The starting design is an antibody Fv aimed at CmtR, an HTH-type transcriptional regulator from Citricoccus, and it has no well-defined modelled position on that target. All structures and binding effects described here are computed, not measured in a laboratory.

Target sequence: MLTIATRLDVMHRLGRAMADPTRSRILLSLLECPGYPAELARDLGLSRSNVSNHLTCLRDCGIVAVAPEGRRTRYAIADAHLTRALTALVEVTLAVDASAPCMDPGCSVPGCCDAAQAAS

Starting design: VH: QVQLVQSGAEVKKPGSSVKVSCKASGYEGLAINMHWVRQAPGQGLEWMGIIYFSSGRAYYNQRFKGRVTITADESTSTAYMELSSLRSEDTAVYYCARMHLFLKDFQYWGQGTLVTVSS VL: DIVMTQTPLSLSVTPGQPASISCRSSQSLVDKYGLTFLHWYLQKPGQSPQLLIYKASLRASGVPDRFSGSGSGTDFTLKISRVEAEDVGVYYCMQSLQYPPTFGQGTKLEIK

In silico complex, binder last:
């Protein structure tokens, strides 16, 4: 029962997925090669259940695909166009002030400044 | 089975240039980056630069002061490192290596290319 | 550039005995997320470097459990609990927190 997400829905799903630092690290690792929950948990210094929850989120968003591989479960980026987009993304340079979180007390954008403050 | 295969050893005269190739194979995904590291005889490891295959953009260690040029051909997954104005102290083994995007370690290394600079 | 300093530069060890190599960086190798970008490589005679330990303490695939890494911030240690003949070579620490990535001078391990 899979459907094709609209272009806007794709943008929203990717944005929400990448906002989480752990899921971003997972995506960078999967860009290198398909991955397994135990190895990703080891690399990230997190419990296997925590990593599995993030992988489930990515799968349910259609961002990663899952396949059994013997006793292990193999995860990979679900679409070749997404692989190309993430490859281009890792080459992007942003000029930022690392000491200035994206915070503005007068900011009316929902979720924008809250995410920056939560990083404390 | 990921492999990085480099071109063969070269003997060069001072003042000339050398171009070493590195072909990546065995990736399930795209070849994304390639680094170059050299090692003079009996010496340690020295990072020379990186190229990103998609953009063709390269970044260099300033110690080479414009003598190194790194290029890539994405269609063949091959990176090239050219070192110009060769000196005897450029005699070294030149390695290509792939850095993990997140972990930032060098997981895969080429076999190395010996470049000997002598008159 | 972050300077990486290894000690000792040469180490001669009786087979079966432990070995310890120190690596010190000129500044912290920990990023804002608490991850450490310090790695260890072994270059056996006539071979390319091979990844031994990543993120200061994690063994690369196929690396025996007699190898262990520890440390945080600026001070790091590689230990071999029982040195074997196949462990001969030059050990390098490397930081990848900042460009350019930089290596220690190397520690040559020999069997006496």
């Amino acid at each position: 029962m899979l459907t094709i997400a609209t272009r806007l829905d794709v943008m929203h799903r990717l944005g929400r997925a990448m906002a989480d630092p752990t899921r971003s690290r997972i995506l960078l690792s999967l860009l290198e090669c398909p991955g397994y929950p135990a190895e990703l948990a080891r690399d990230l210094g997190l419990s296997r259940s925590n990593v599995s929850n993030h992988l489930t989120c990515l799968r349910d968003c259609g961002i990663v695909a899952v396949a059994p591989e013997g006793r292990r479960t193999r995860y990979a980026i679900a679409d070749a166009h997404l692989t190309r987009a993430l490859t281009a993304l890792v080459e992007v340079t942003l000029a930022v002030d690392a000491s200035a979180p994206c915070m503005d007390p007068g900011c009316s954008v929902p979720g924008c400044c809250d995410a920056a403050q939560a990083a404390s | 089975q990921v492999q990085l295969v480099q071109s063969g050893a070269e003997v060069k005269k001072p003042g000339s240039s050398v171009k070493v190739s590195c072909k990546a194979s065995g990736y399930e995904g795209l070849a994304i980056n390639m680094h170059w590291v050299r090692q003079a005889p009996g010496q340690g490891l020295e990072w020379m630069g990186i190229i990103y295959f998609s953009s063709g953009r390269a970044y260099y260690n300033q110690r080479f002061k414009g003598r190194v040029t790194i290029t890539a051909d994405e269609s063949t997954s091959t990176a090239y490192m050219e070192l110009s104005s060769l000196r005897s102290e450029d005699t070294a083994v030149y390695y290509c290596a792939r850095m993990h995007l997140f972990l930032k370690d060098f997981q895969y290394w080429g076999q190395g290319t010996l470049v000997t600079v002598s008159s | 550039d972050i300077v990486m300093t290894q000690t000792p530069l040469s180490l001669s060890v009786t087979p079966g005995q432990p070995a310890s190599i120190s690596c010190r960086s000129s500044q912290s190798l920990v990023d804002k997320y608490g991850l450490t970008f310090l790695h260890w490589y072994l270059q056996k005679p006539g071979q390319s470097p091979q990844l031994l330990i990543y993120k200061a303490s994690l063994r690369a695939s196929g690396v025996p459990d007699r190898f262990s890494g520890s440390g945080s911030g600026t001070d790091f240690t590689l230990k071999i609990s029982r040195v074997e003949a196949e462990d001969v070579g030059v050990y390098y620490c490397m930081q990848s927190l900042q460009y350019p990535p930089t290596f220690g001078q190397g520690t040559k391990l020999e069997i006496k």

Binder residues are marked HC (heavy chain) or LC (light chain), and unmarked residues belong to the target. Numbering runs sequentially along each chain. Each step mutates the parent, meaning the best design so far.

## Step 1: HC I32M/LC L58Y

HC I32 in CDR-H1 becomes a flexible methionine, and LC L58 in CDR-L2 an aromatic tyrosine. Neither original residue has contacts that can be trusted. The pair is predicted to be deleterious. The variant also lacks a reliable placement, so no structural reason can be given.

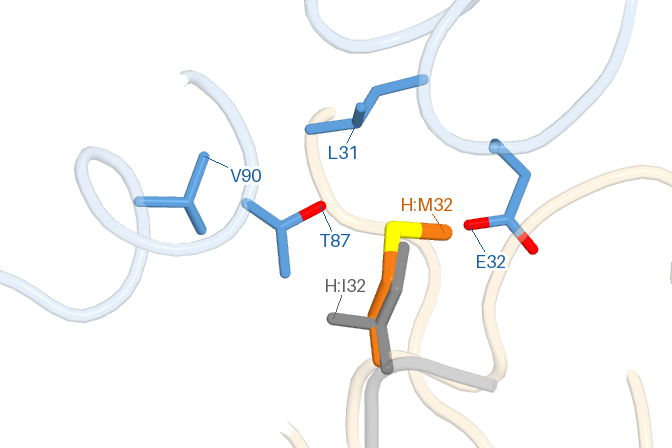
HC I32M with target L31, E32, T87 and V90; close-ups show the old side chain in gray, the new one in orange and target residues in blue. Throughout, dashed lines are the polar contacts of just the one model drawn; only those that persist from model to model count as bonds in the text.

## Step 2: LC K55W/L58E

In CDR-L2, whose contacts are likewise uncertain, tryptophan replaces LC K55 and glutamate replaces LC L58, making the loop bulkier and more negative. The modelled interaction gets weaker, and the binding position stays unresolved.

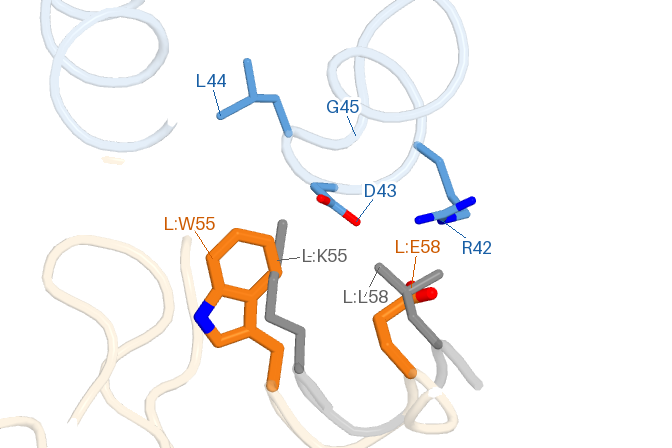
LC K55W/L58E with target R42, D43, L44 and G45.

## Step 3: HC Y52K/R98K

Lysine replaces both HC Y52 in CDR-H2 and HC R98 in CDR-H3, neither of which has a clear partner in the parent. The prediction is deleterious. An aromatic ring and a guanidinium group are gone, but without a dependable pose their roles cannot be read.

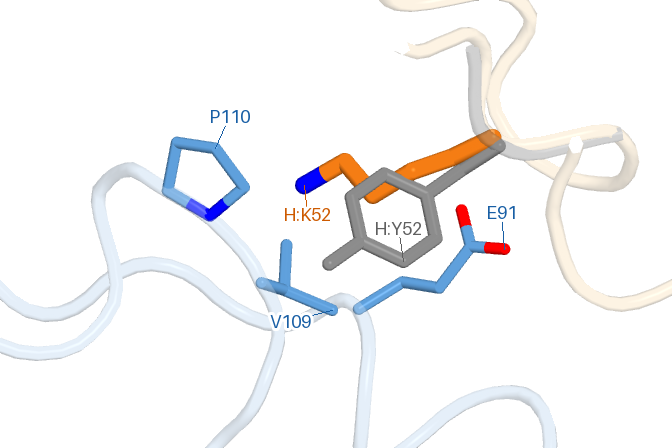
HC Y52K with target E91, V109 and P110, the old binder overlaid on the new pose.

## Step 4: HC I32D/L101V

Two hydrophobic residues with undefined contacts change: HC I32 becomes a charged aspartate, and HC L101 in CDR-H3 shrinks to valine. Together they weaken the modelled interaction, and the Fv still does not settle on a site.

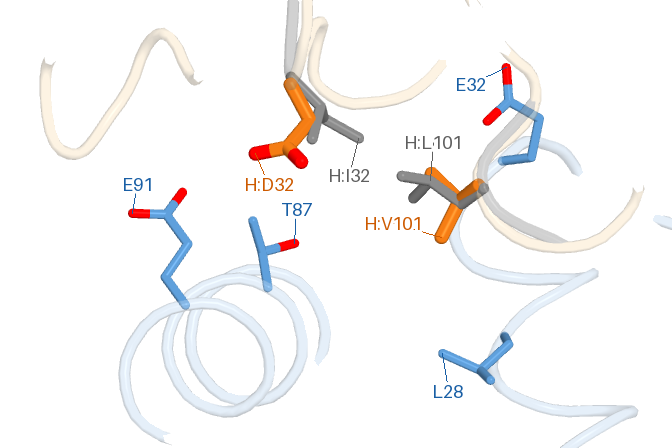
HC I32D/L101V with target L28, E32, T87 and E91, the old binder overlaid on the new pose.

## Step 5: LC Y54M

Methionine replaces LC Y54, a framework residue beside CDR-L2 with no assignable partner. This mutation is predicted to be deleterious. The ring or its hydroxyl may be useful, though the pose is too uncertain to show how. The starting design remains the parent.

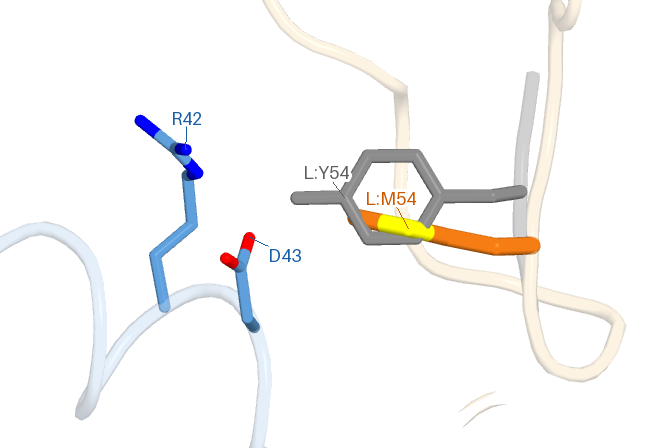
LC Y54M with target R42 and D43.

## Step 6: HC E28D/F102D

Aspartate replaces both HC E28 in CDR-H1 and HC F102 in CDR-H3, whose contacts are unknown. The modelled interaction gets much stronger, and this variant becomes the parent.

The Fv now has a defined position. HC D102 lies against the helical residues R25 and L28 and forms a salt bridge with R25, while HC D28 only grazes C33, P34 and R74. The contacts suggest that HC D102 matters more, but the paired mutations leave the credit undivided.

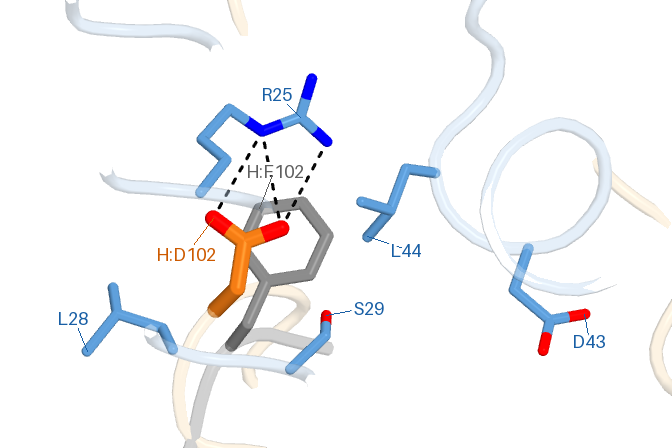
HC F102D with target R25, L28, S29, D43 and L44.

## Step 7: HC D28Y

HC D28, in marginal contact with C33, P34 and R74, becomes tyrosine. The mutation is predicted to be beneficial and is carried forward.

HC Y28 rests on the loop residues C33 and P34, and nearby HC L30 gains contact with T87. Aromatic rings often stack well on proline, so this loop probably suits a broad, flat side chain better than a small acid.

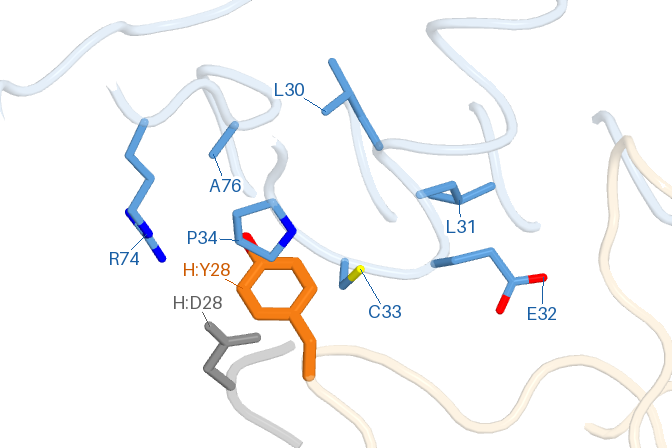
HC D28Y with target L30, L31, E32, C33, P34, R74 and A76.

## Step 8: HC Y28E/I32P

Glutamate replaces HC Y28, which covers C33 and P34, and proline replaces HC I32, which sits against L31 and T87. The modelled interaction gets much weaker, so the parent stays.

HC E28 keeps P34 and makes a salt bridge with R74, and HC Y27 gains packing and hydrogen bonds with E32. HC P32, however, only brushes E32 and E91. The new polar contacts apparently cannot repay the lost packing, and proline may also distort CDR-H1.

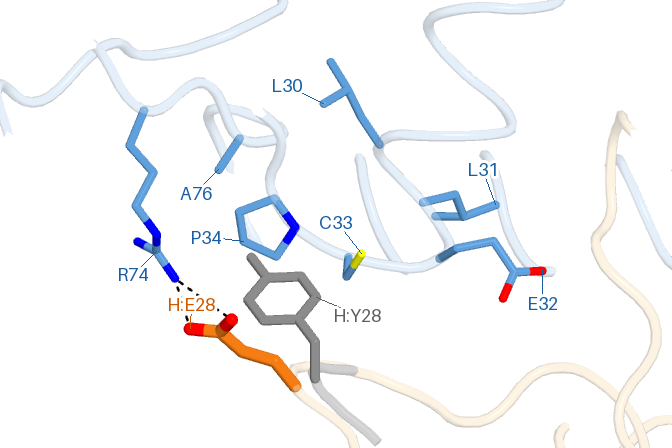
HC Y28E with target L30, L31, E32, C33, P34, R74 and A76.

## Step 9: HC D102M/LC L35M

HC D102 touches R25 and L28 and pairs with the charge of R25, while LC L35 in CDR-L1 also leans on R25. Both become methionine. The combination is predicted to be beneficial and becomes the parent.

HC M102 gives up the salt bridge but spans R25, L28, S29 and L44, and LC M35 stays on R25. Around them, HC L103 shifts from L44 to D43, and LC Y54 trades a hydrogen bond to the D43 backbone for bonds to R42 and D43. LC K55 also no longer sits near the like charge of R25. Wider packing and less repulsion plausibly outweigh the lost ion pair, although neither mutation is tested alone.

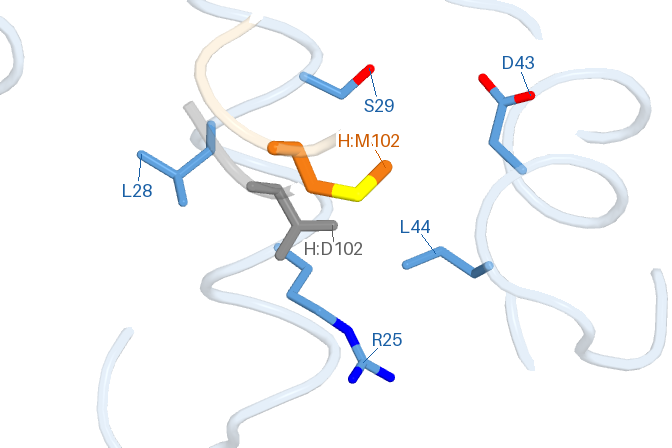
HC D102M with target R25, L28, S29, D43 and L44.

## Step 10: HC M99R/M102I

In CDR-H3, HC M99, which scarcely reaches E32, becomes arginine. HC M102, lying across R25, L28, S29 and L44, becomes isoleucine. The result is a weaker modelled interaction, and neither mutation is kept.

HC R99 forms no salt bridge with E32, and HC I102 retains only L28. HC I32 loses T87, while HC R57 takes over a hydrogen bond to T93 from HC Y59. The shorter, branched isoleucine probably lacks methionine's reach.

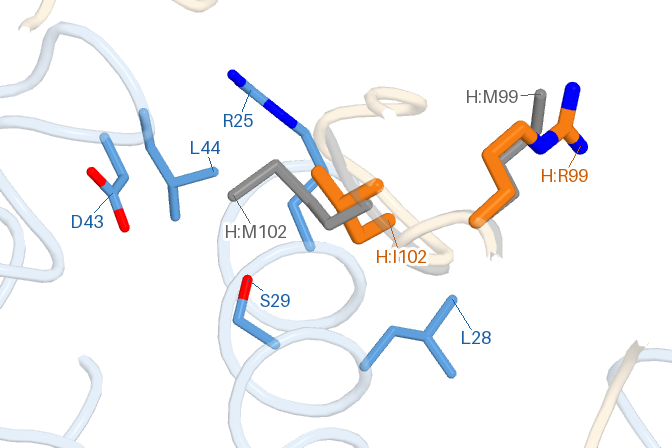
HC M99R/M102I with target R25, L28, S29, D43 and L44.

## Step 11: HC L101Y/M102D

Tyrosine replaces HC L101, which nestles against L28 and L31 and has a backbone hydrogen bond to E32. HC M102, spanning R25, L28, S29 and L44, returns to aspartate. This pair is predicted to be strongly deleterious and is dropped.

HC D102 recovers the R25 salt bridge but loses S29 and L44, and LC K55 is again close to R25. HC Y101 adds V90 but gives up the E32 bond. In CDR-H1, HC A31 meets L31, but HC L30 and HC I32 lose their packing, suggesting that the larger ring may displace that loop.

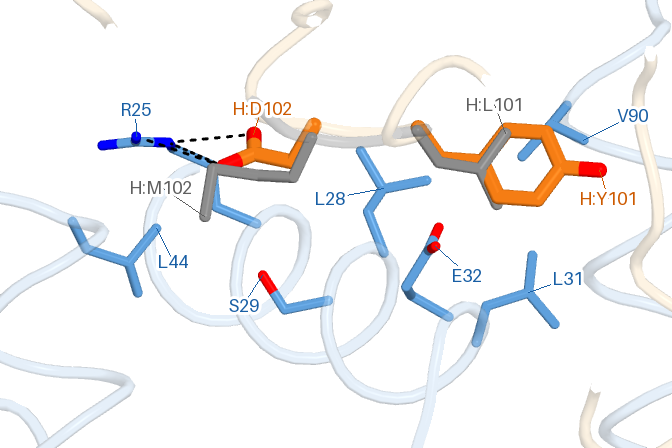
HC L101Y/M102D with target R25, L28, S29, L31, E32, L44 and V90.

## Step 12: HC M102W/LC L58Y

HC M102, on the same patch, becomes tryptophan, and LC L58, which touches R42, becomes tyrosine. The modelled interaction weakens, leaving the parent unchanged.

HC W102 contacts R25, L28, D43 and L44, with hydrogen bonds to S29 and the R25 backbone. LC Y58 still touches R42. These contacts do not explain the decline.

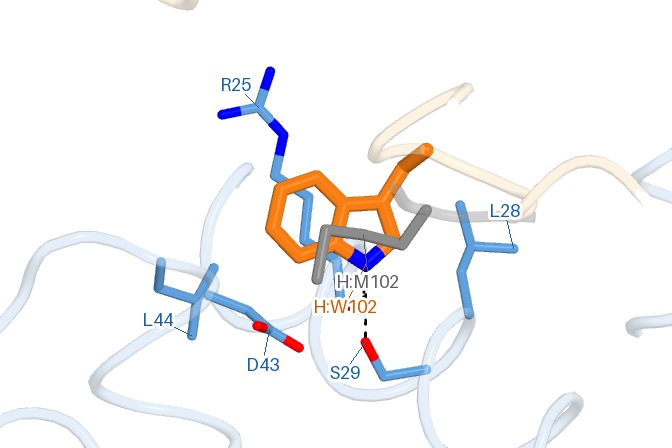
HC M102W with target R25, L28, S29, D43 and L44.

## Step 13: HC L30D/L101Y

Aspartate replaces HC L30, which rests on T87, and tyrosine replaces HC L101, the partner of L28, L31 and E32. The predicted effect is strongly deleterious, and the parent stands.

HC D30 makes no lasting contact. HC Y101 keeps L31 and the E32 bond but swaps L28 for V90, and HC Y59 loses its bond to T93. Lost leucine packing is a likely cause. Both variants containing HC L101Y fare much worse, though each carries a second mutation.

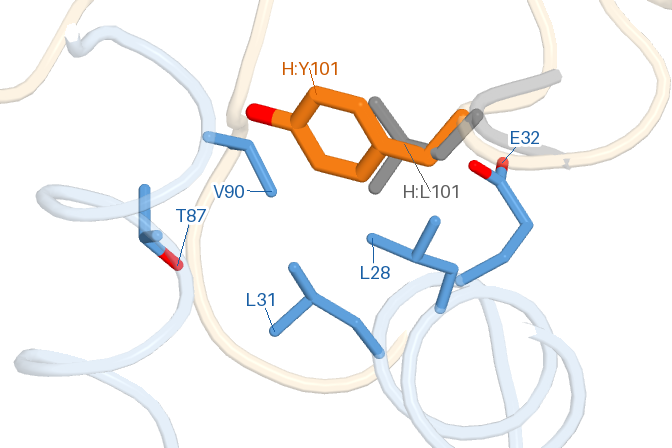
HC L101Y with target L28, L31, E32, T87 and V90.

## Step 14: HC Y52S

HC Y52, which lies against E91, shrinks to serine. The mutation is predicted to be deleterious and is not kept.

HC S52 hydrogen-bonds to E91, but HC S55 loses its backbone bond to that residue and HC Y59 its bond to T93. The tyrosine probably both supplies packing and helps position CDR-H2.

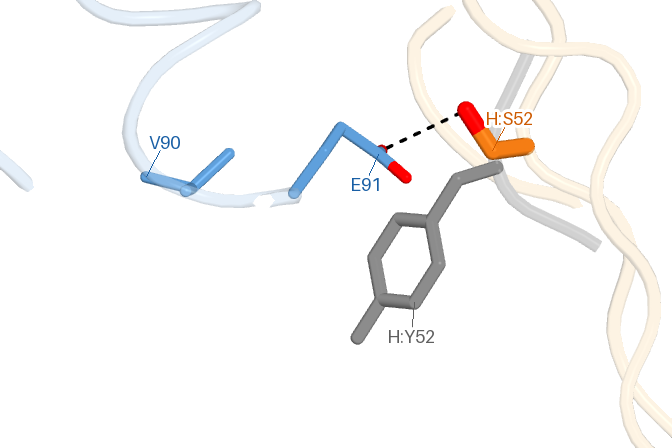
HC Y52S with target V90 and E91.

## The best design and what CmtR favors

The best design comes from step 9. Relative to the start it carries HC E28Y/F102M and LC L35M, and its modelled interaction is much stronger. Confidence in the predicted interface is moderate.

Final design: VH: QVQLVQSGAEVKKPGSSVKVSCKASGYYGLAINMHWVRQAPGQGLEWMGIIYFSSGRAYYNQRFKGRVTITADESTSTAYMELSSLRSEDTAVYYCARMHLMLKDFQYWGQGTLVTVSS VL: DIVMTQTPLSLSVTPGQPASISCRSSQSLVDKYGMTFLHWYLQKPGQSPQLLIYKASLRASGVPDRFSGSGSGTDFTLKISRVEAEDVGVYYCMQSLQYPPTFGQGTKLEIK

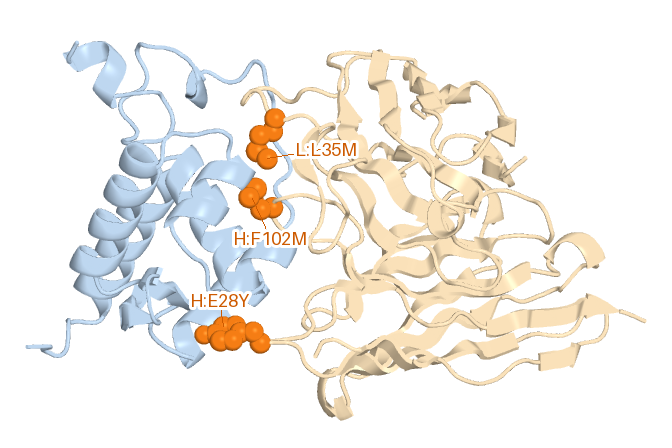
The whole final complex, with the target in pale blue, the binder in pale orange and side chains that differ from the start as orange spheres.

The predictions favor a hydrophobic CDR-H3 tip: leucine at HC 101 against L28 and L31, and a long, flexible methionine at HC 102 across R25, L28, S29 and L44. In CDR-H1 they favor an aromatic ring at HC 28 over C33 and P34, with aliphatic residues at HC 30 and HC 32 covering T87 and L31.

Polar contacts surround this packing. HC R98 pairs with E32, HC S54 and HC S55 hydrogen-bond to E91 beside the ring of HC Y52, and HC Y59 reaches T93. LC Y54 bonds to R42 and D43, supported by LC K55 and LC L58, while LC Y33 and LC M35 lie against R25.

The predictions disfavor giving up the tyrosines at HC 52 and LC 54. On the less direct evidence of paired mutations, they also disfavor tyrosine at HC 101, isoleucine or large aromatics at HC 102, and acids or proline at the CDR-H1 packing positions. On this surface, a new salt bridge or hydrogen bond is not expected to help if it costs well-fitted packing.